Engineer: The target is a cupin domain-containing protein from Sphingomonadales.

Target sequence: MTIVCFGSLDPAGVDAGPASDRIVSGDPRATLWVYHESEDGRFSAGVWQCTPGRWRIACEEQEYCHILSGSGAVISSDGRRFSITAGDQFVVPSGFVGEWEVVETMKKNWVVMLP

Starting minibinder: RNYVKFTDRLGNDGKSMTARIEAGDKALVVKVYLDKDGEPRVRPIPQGQKVEDAEEIIARFRDELVDYLRRLLNQ

In silico complex, binder last:
Amino acid sequence: MTIVCFGSLDPAGVDAGPASDRIVSGDPRATLWVYHESEDGRFSAGVWQCTPGRWRIACEEQEYCHILSGSGAVISSDGRRFSITAGDQFVVPSGFVGEWEVVETMKKNWVVMLP
Amino acid sequence: RNYVKFTDRLGNDGKSMTARIEAGDKALVVKVYLDKDGEPRVRPIPQGQKVEDAEEIIARFRDELVDYLRRLLNQ
């Protein structure tokens, strides 16, 4: 058994752009690289990149995010805007409903856990 | 729109792949893999976009997904 290092052998990227019924504005196009997933699928980690746009989110999972580059926001359902940019680290808790906005093409490391 | 976009290679575990399902105006990203007993499985990858009928959508595309995984595994 060994550790999983990001960046040493990239997995295939998959188109992970938001579904068309979720898009609020722009033409966000996302790629997802899944570096690790636990056998039961409850824990996973990887990289994500997305071009500018804004879309609705409704999260079953908890997600730790570390923004590597770019800028944008997470917007809560009551309209509160949480600006995010390179270097920021945060958690989107399970049950969060709101929107994600990318202003400048954003790349992040992510970790998710299903309840 | 009703189709699957496949990745062009197995994941780093050599046993699975990811794919995107387009079903009307909904979309899912899924992992397609063989479990420890060799049975094919399809599981959504969480992306902050809960899809209420995900199991029904997966069932519609399951055979195509599994067939593609088996072809990659035989390369």

All structures and binding changes here are computed predictions, not lab measurements.

Hypothetically, would D25K make this binder worse or better at binding the target?

Analyst: Neither, by prediction, so the starting design remains the parent sequence. Lysine in this binder loop removes a negative charge beside the target's Asp21, but loses backbone hydrogen bonds with that residue and Ser20. The two effects may cancel.

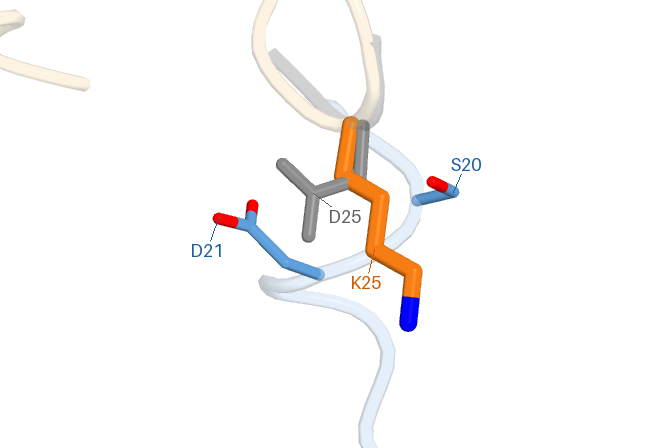
D25K near the target's Ser20 and Asp21, with the old side chain gray, the new one orange and target residues blue. Each close-up shows one of several predicted models, with close polar atoms joined by dashes; only those that persist from model to model count as bonds in the text.

Engineer: Could R20L weaken the interaction?

Analyst: Yes, predicted binding is far weaker. Arg20, on the binder's second strand, forms a salt bridge with the target's Asp15 and hydrogen bonds to the target backbone at Asp15 and Gly17. Leucine still rests against Asp15 but can make none of those bonds. The binder's Val29, Arg43 and Gln47 also lose contacts.

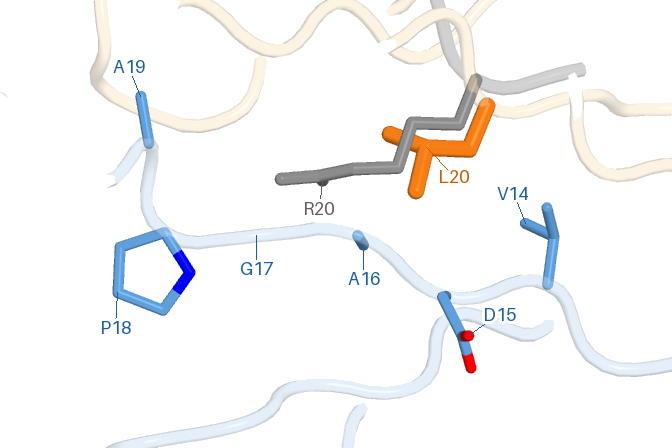
R20L beside the target's Val14 to Ala19.

Engineer: Does N12P+K26R favor or disfavor binding?

Analyst: It favors binding in the model and becomes the parent sequence. In the binder loop, Pro12 gives up asparagine's hydrogen bond to the backbone of the target's Leu9, but its nonpolar ring lies against both Leu9 and nearby Pro11. The binder's Arg9 gains a salt bridge with the target's Asp10. Arg26, on the binder's third strand, only grazes the target's Ala19 and Asp21, as lysine did. Neither mutation can be credited separately.

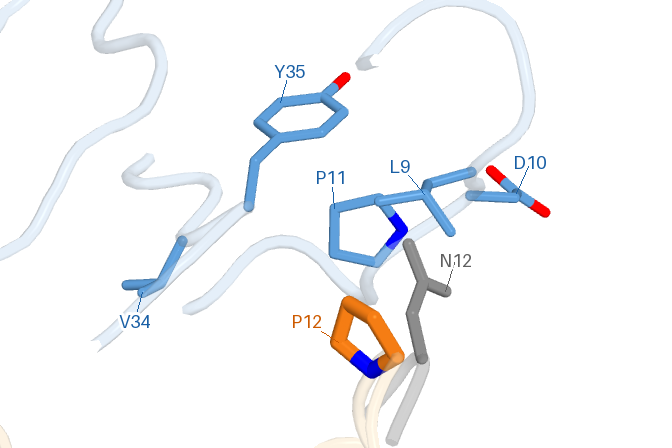
N12P with the target's Leu9, Asp10 and Pro11.

Engineer: Evaluate R9F+A27I: better binder, worse binder, or equivalent?

Analyst: A far worse binder, as modelled. The binder's loop residue Arg9 hydrogen-bonds to the target backbone at Asp10 and Pro11. Phenylalanine loses these bonds and the salt bridge, merely leaning on Pro11. Ile27, on the binder's third strand, meets the target's Ala19 as alanine did. The binder's Thr7 and Asp25 lose contacts, and gains elsewhere apparently cannot compensate.

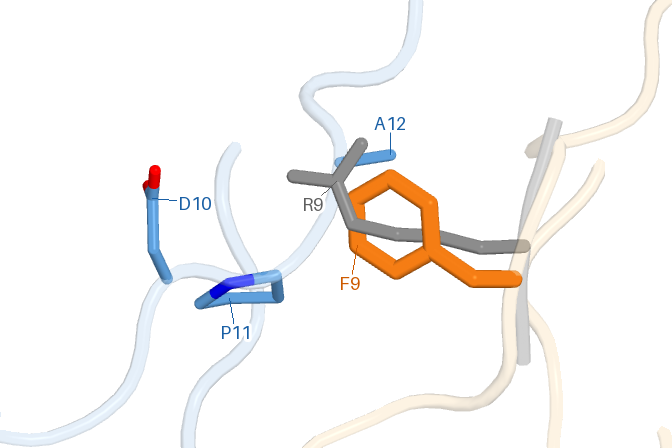
R9F beside the target's Asp10, Pro11 and Ala12.

Engineer: True or false: R9D+D25P binds less tightly than the parent sequence.

Analyst: True, it is predicted to bind less tightly. The binder's Asp9 has no lasting target contact, while its Pro25 keeps the backbone bonds with the target's Ser20 and Asp21. That suggests position 9, where an acid cannot pair with the target's Asp10, though the design doesn't isolate it.

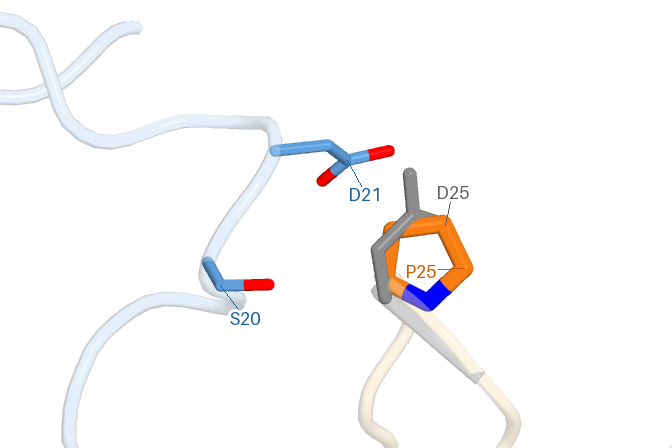
D25P beside the target's Ser20 and Asp21.

Engineer: Would K5A+D25E make binding worse or better?

Analyst: Worse, by prediction. Alanine on the binder's first strand removes Lys5's salt bridge with the target's Asp15. The binder's Glu25 still touches the target's Asp21 but loses the backbone bonds there and at Ser20. Either loss could contribute.

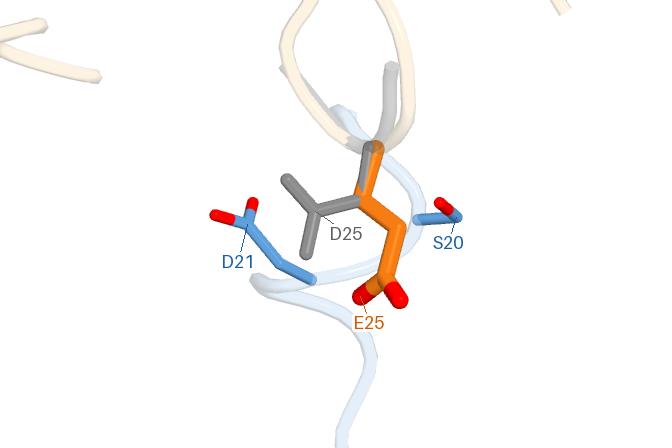
D25E near the target's Ser20 and Asp21.

Engineer: Could R20Q weaken the interaction?

Analyst: Yes, it is expected to weaken it greatly. The binder cannot be placed reliably on the target, so there are no new contacts to interpret. Glutamine is polar but shorter than arginine and uncharged, so it presumably cannot replace the bonds to the target's Asp15 and Gly17.

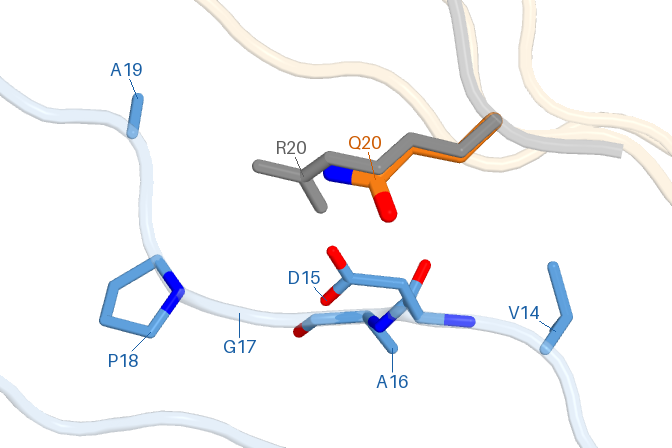
R20Q with the target's Val14 to Ala19.

Engineer: Comment on whether R9L favors or disfavors binding.

Analyst: It disfavors binding in the model. Leucine keeps contact with the target's Ala12 but offers no charge or hydrogen bonds to Asp10 and Pro11 beside it. The binder's Pro12 also loses touch with the target's Leu9.

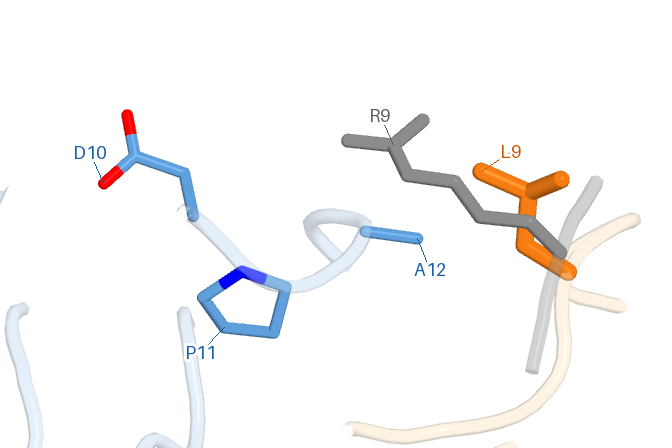
R9L near the target's Asp10, Pro11 and Ala12.

Engineer: Is D25Q+R26L a better, worse or equivalent binder?

Analyst: A worse one, as computed. The binder's Gln25 keeps a backbone bond with the target's Ser20 but loses the one with Asp21. The binder's Leu26 only skims the target, like arginine before it, so the contacts leave the cause uncertain.

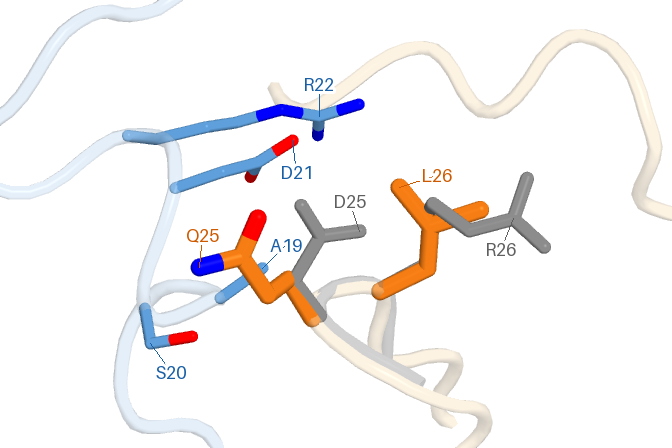
D25Q+R26L beside the target's Ala19 to Arg22.

Engineer: True or false: R9K binds less tightly than the parent sequence.

Analyst: False; predicted binding is roughly equal, and the parent sequence keeps arginine. Lysine preserves the salt bridge and backbone hydrogen bond to the target's Asp10, and touches the target's Pro11 and Ala12. The hydrogen bond to Pro11 goes, so it seems dispensable while a positive side chain holds Asp10.

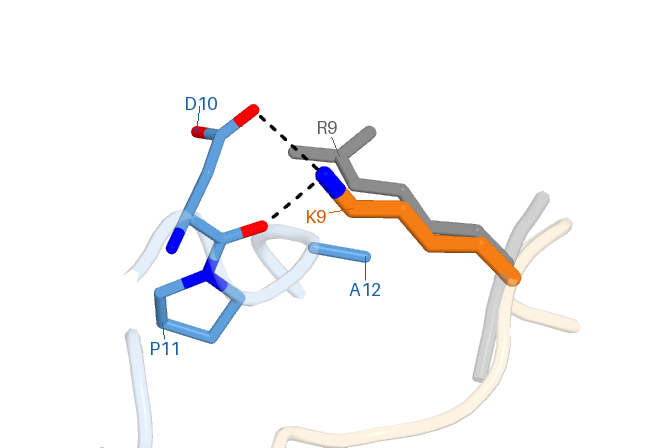
R9K with the target's Asp10, Pro11 and Ala12.

Engineer: Hypothetically, would R9M make binding worse or better?

Analyst: Worse, in the model. Methionine is long and flexible but retains only the contact with the target's Ala12. The salt bridge from the binder's Arg43 to the target's Glu37 also disappears. Compared with lysine, this suggests that length without charge is insufficient.

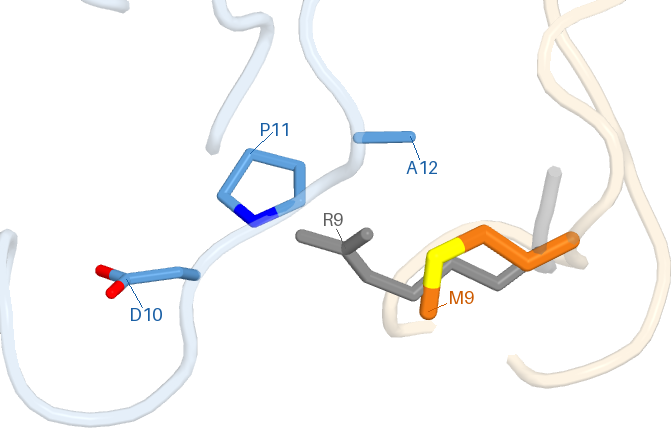
R9M beside the target's Asp10, Pro11 and Ala12.

Engineer: Could R1E+R9F weaken the interaction?

Analyst: Yes, that is the prediction. At the binder's N-terminus, Arg1 only brushes the target's Ser20, and glutamate makes no persistent contact. The binder's Phe9 touches just the target's Ala12. Losing the bonds to the target's Asp10 is a plausible cause, although R1E may contribute.

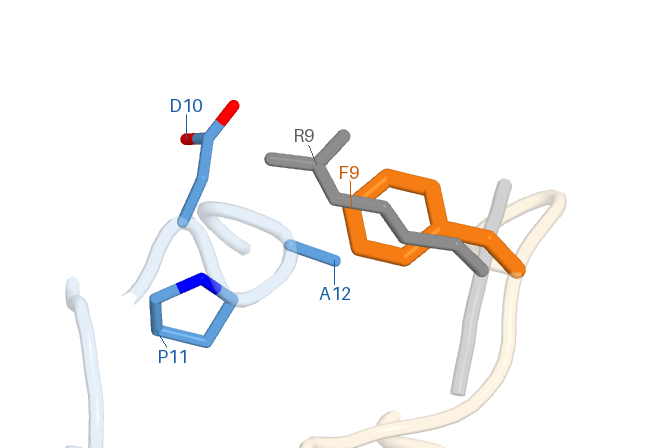
R9F near the target's Asp10, Pro11 and Ala12.

Engineer: Does R26Y favor or disfavor binding?

Analyst: It strongly disfavors predicted binding. Arginine lightly touches the target's Ala19 and Asp21, and tyrosine only Ala19. The binder's Asp25 loses its backbone bond with the target's Asp21, while the binder's Arg43 gains a hydrogen bond to the target backbone at Glu39. A positive charge near Asp21 may help, but these contacts don't explain so large a drop.

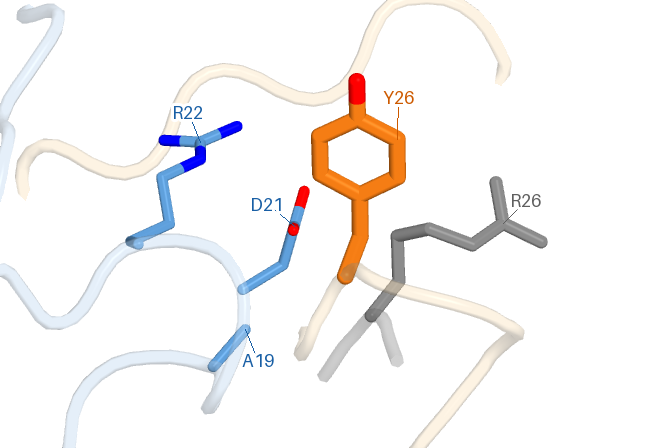
R26Y with the target's Ala19, Asp21 and Arg22.

Engineer: Evaluate R1K+R20W: better, worse, or equivalent?

Analyst: A far worse binder, by prediction. Tryptophan lies along the target's Asp15, Ala16 and Gly17 without arginine's salt bridge or hydrogen bonds. The binder's Lys1 and Glu22 gain hydrogen bonds to the target's Ser20, while its Arg9 loses one to the target's Pro11. Together with R20L and R20Q, this suggests that covering the patch cannot replace pairing with its charge and backbone.

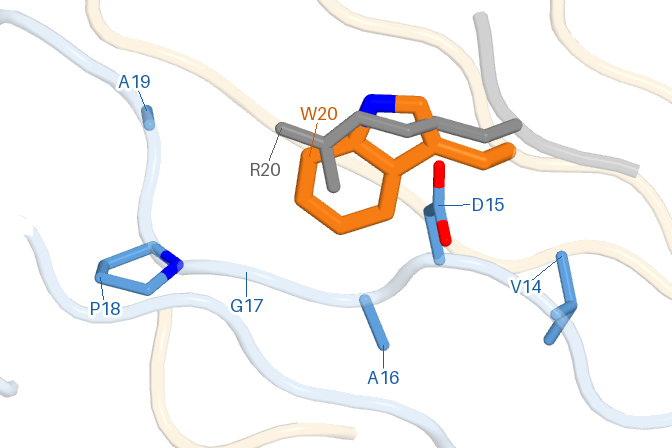
R20W beside the target's Val14 to Ala19.

Engineer: True or false: Q47M binds less tightly than the parent sequence.

Analyst: False; modelled binding is about equal, and the mutation isn't kept. In the parent sequence, the binder's loop residue Gln47 makes only glancing contact with the target's Ala16, Leu32 and Glu61. Methionine settles against Ala16, which apparently adds little.

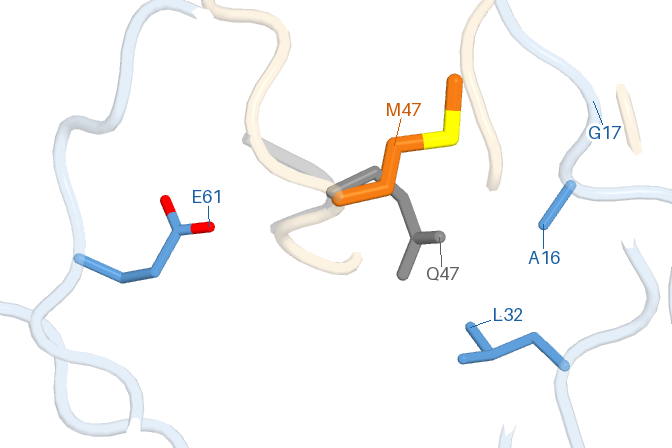
Q47M among the target's Ala16, Gly17, Leu32 and Glu61.

Engineer: Would R1A+D25Q make binding worse or better?

Analyst: Neither, as computed, so the parent sequence stands. The binder's Ala1 loses a faint contact with the target's Ser20. The binder's Gln25 stays against the target's Asp21 without aspartate's backbone bonds or charge repulsion, echoing D25K. This hints that R26L was the costly part of D25Q+R26L.

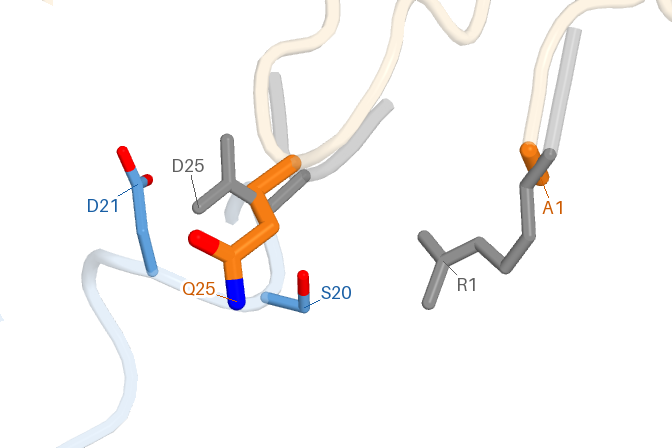
R1A+D25Q near the target's Ser20 and Asp21.

Engineer: Could T18L weaken the interaction?

Analyst: Unlikely; it is predicted to strengthen it, and this design becomes the parent sequence. Thr18, on the binder's second strand, touches the target's Val14. Leucine keeps that contact and also reaches the target's Val34. A longer, nonpolar side chain probably suits these two valines better than small, polar threonine.

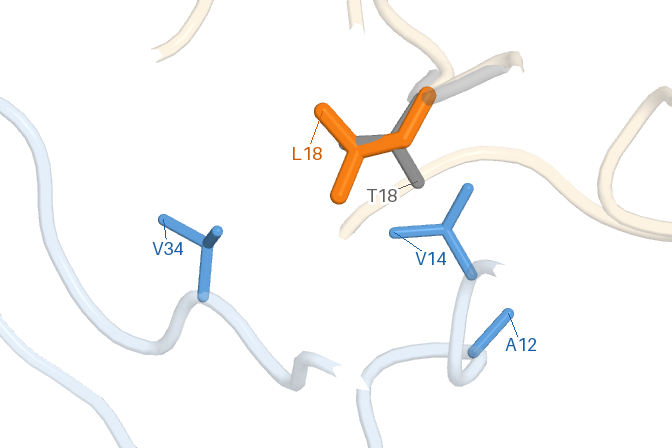
T18L with the target's Ala12, Val14 and Val34.

Engineer: Which design is best overall?

Analyst: The one carrying N12P+T18L+K26R, which is predicted to bind better than the start and has a confidently modelled interface.

Final sequence: RNYVKFTDRLGPDGKSMLARIEAGDRALVVKVYLDKDGEPRVRPIPQGQKVEDAEEIIARFRDELVDYLRRLLNQ

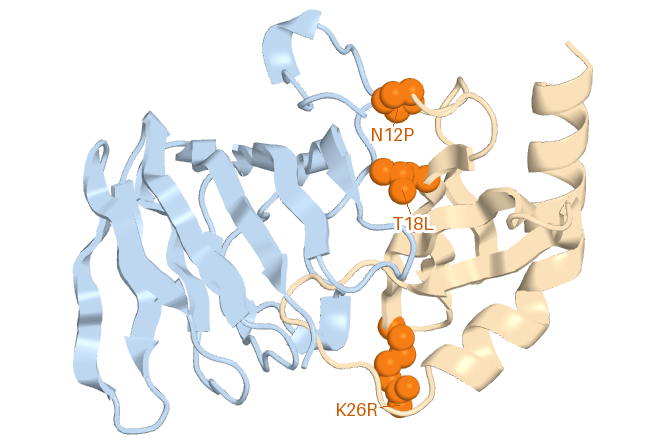
The final complex, with the target pale blue, the binder pale orange and the side chains of N12P+T18L+K26R as orange spheres.

Engineer: What does this target want from a binder?

Analyst: The predictions favor positive side chains that engage both its acids and its backbone. Binder position 20 needs arginine, among the residues tried, for the target's Asp15 and Gly17. Binder position 9 takes arginine or lysine for the target's Asp10. Nonpolar contact is favored alongside these: the binder's Leu18 against the target's Val14 and Val34, and possibly its Pro12, which came with Arg26, against the target's Leu9 and Pro11.

The modelled interface also keeps salt bridges from the binder's Lys5 to the target's Asp15, and from its Lys31 and Arg43 to the target's Glu37. The binder loop from Pro46 to Lys50 adds backbone hydrogen bonds, though only position 47 was varied there.

Binder positions 1, 25 and 47 tolerate some changes without gain. The predictions argue against neutral or acidic residues at binder position 9, tyrosine and perhaps leucine at 26, and giving up arginine at 20, even for a side chain that covers more of the target.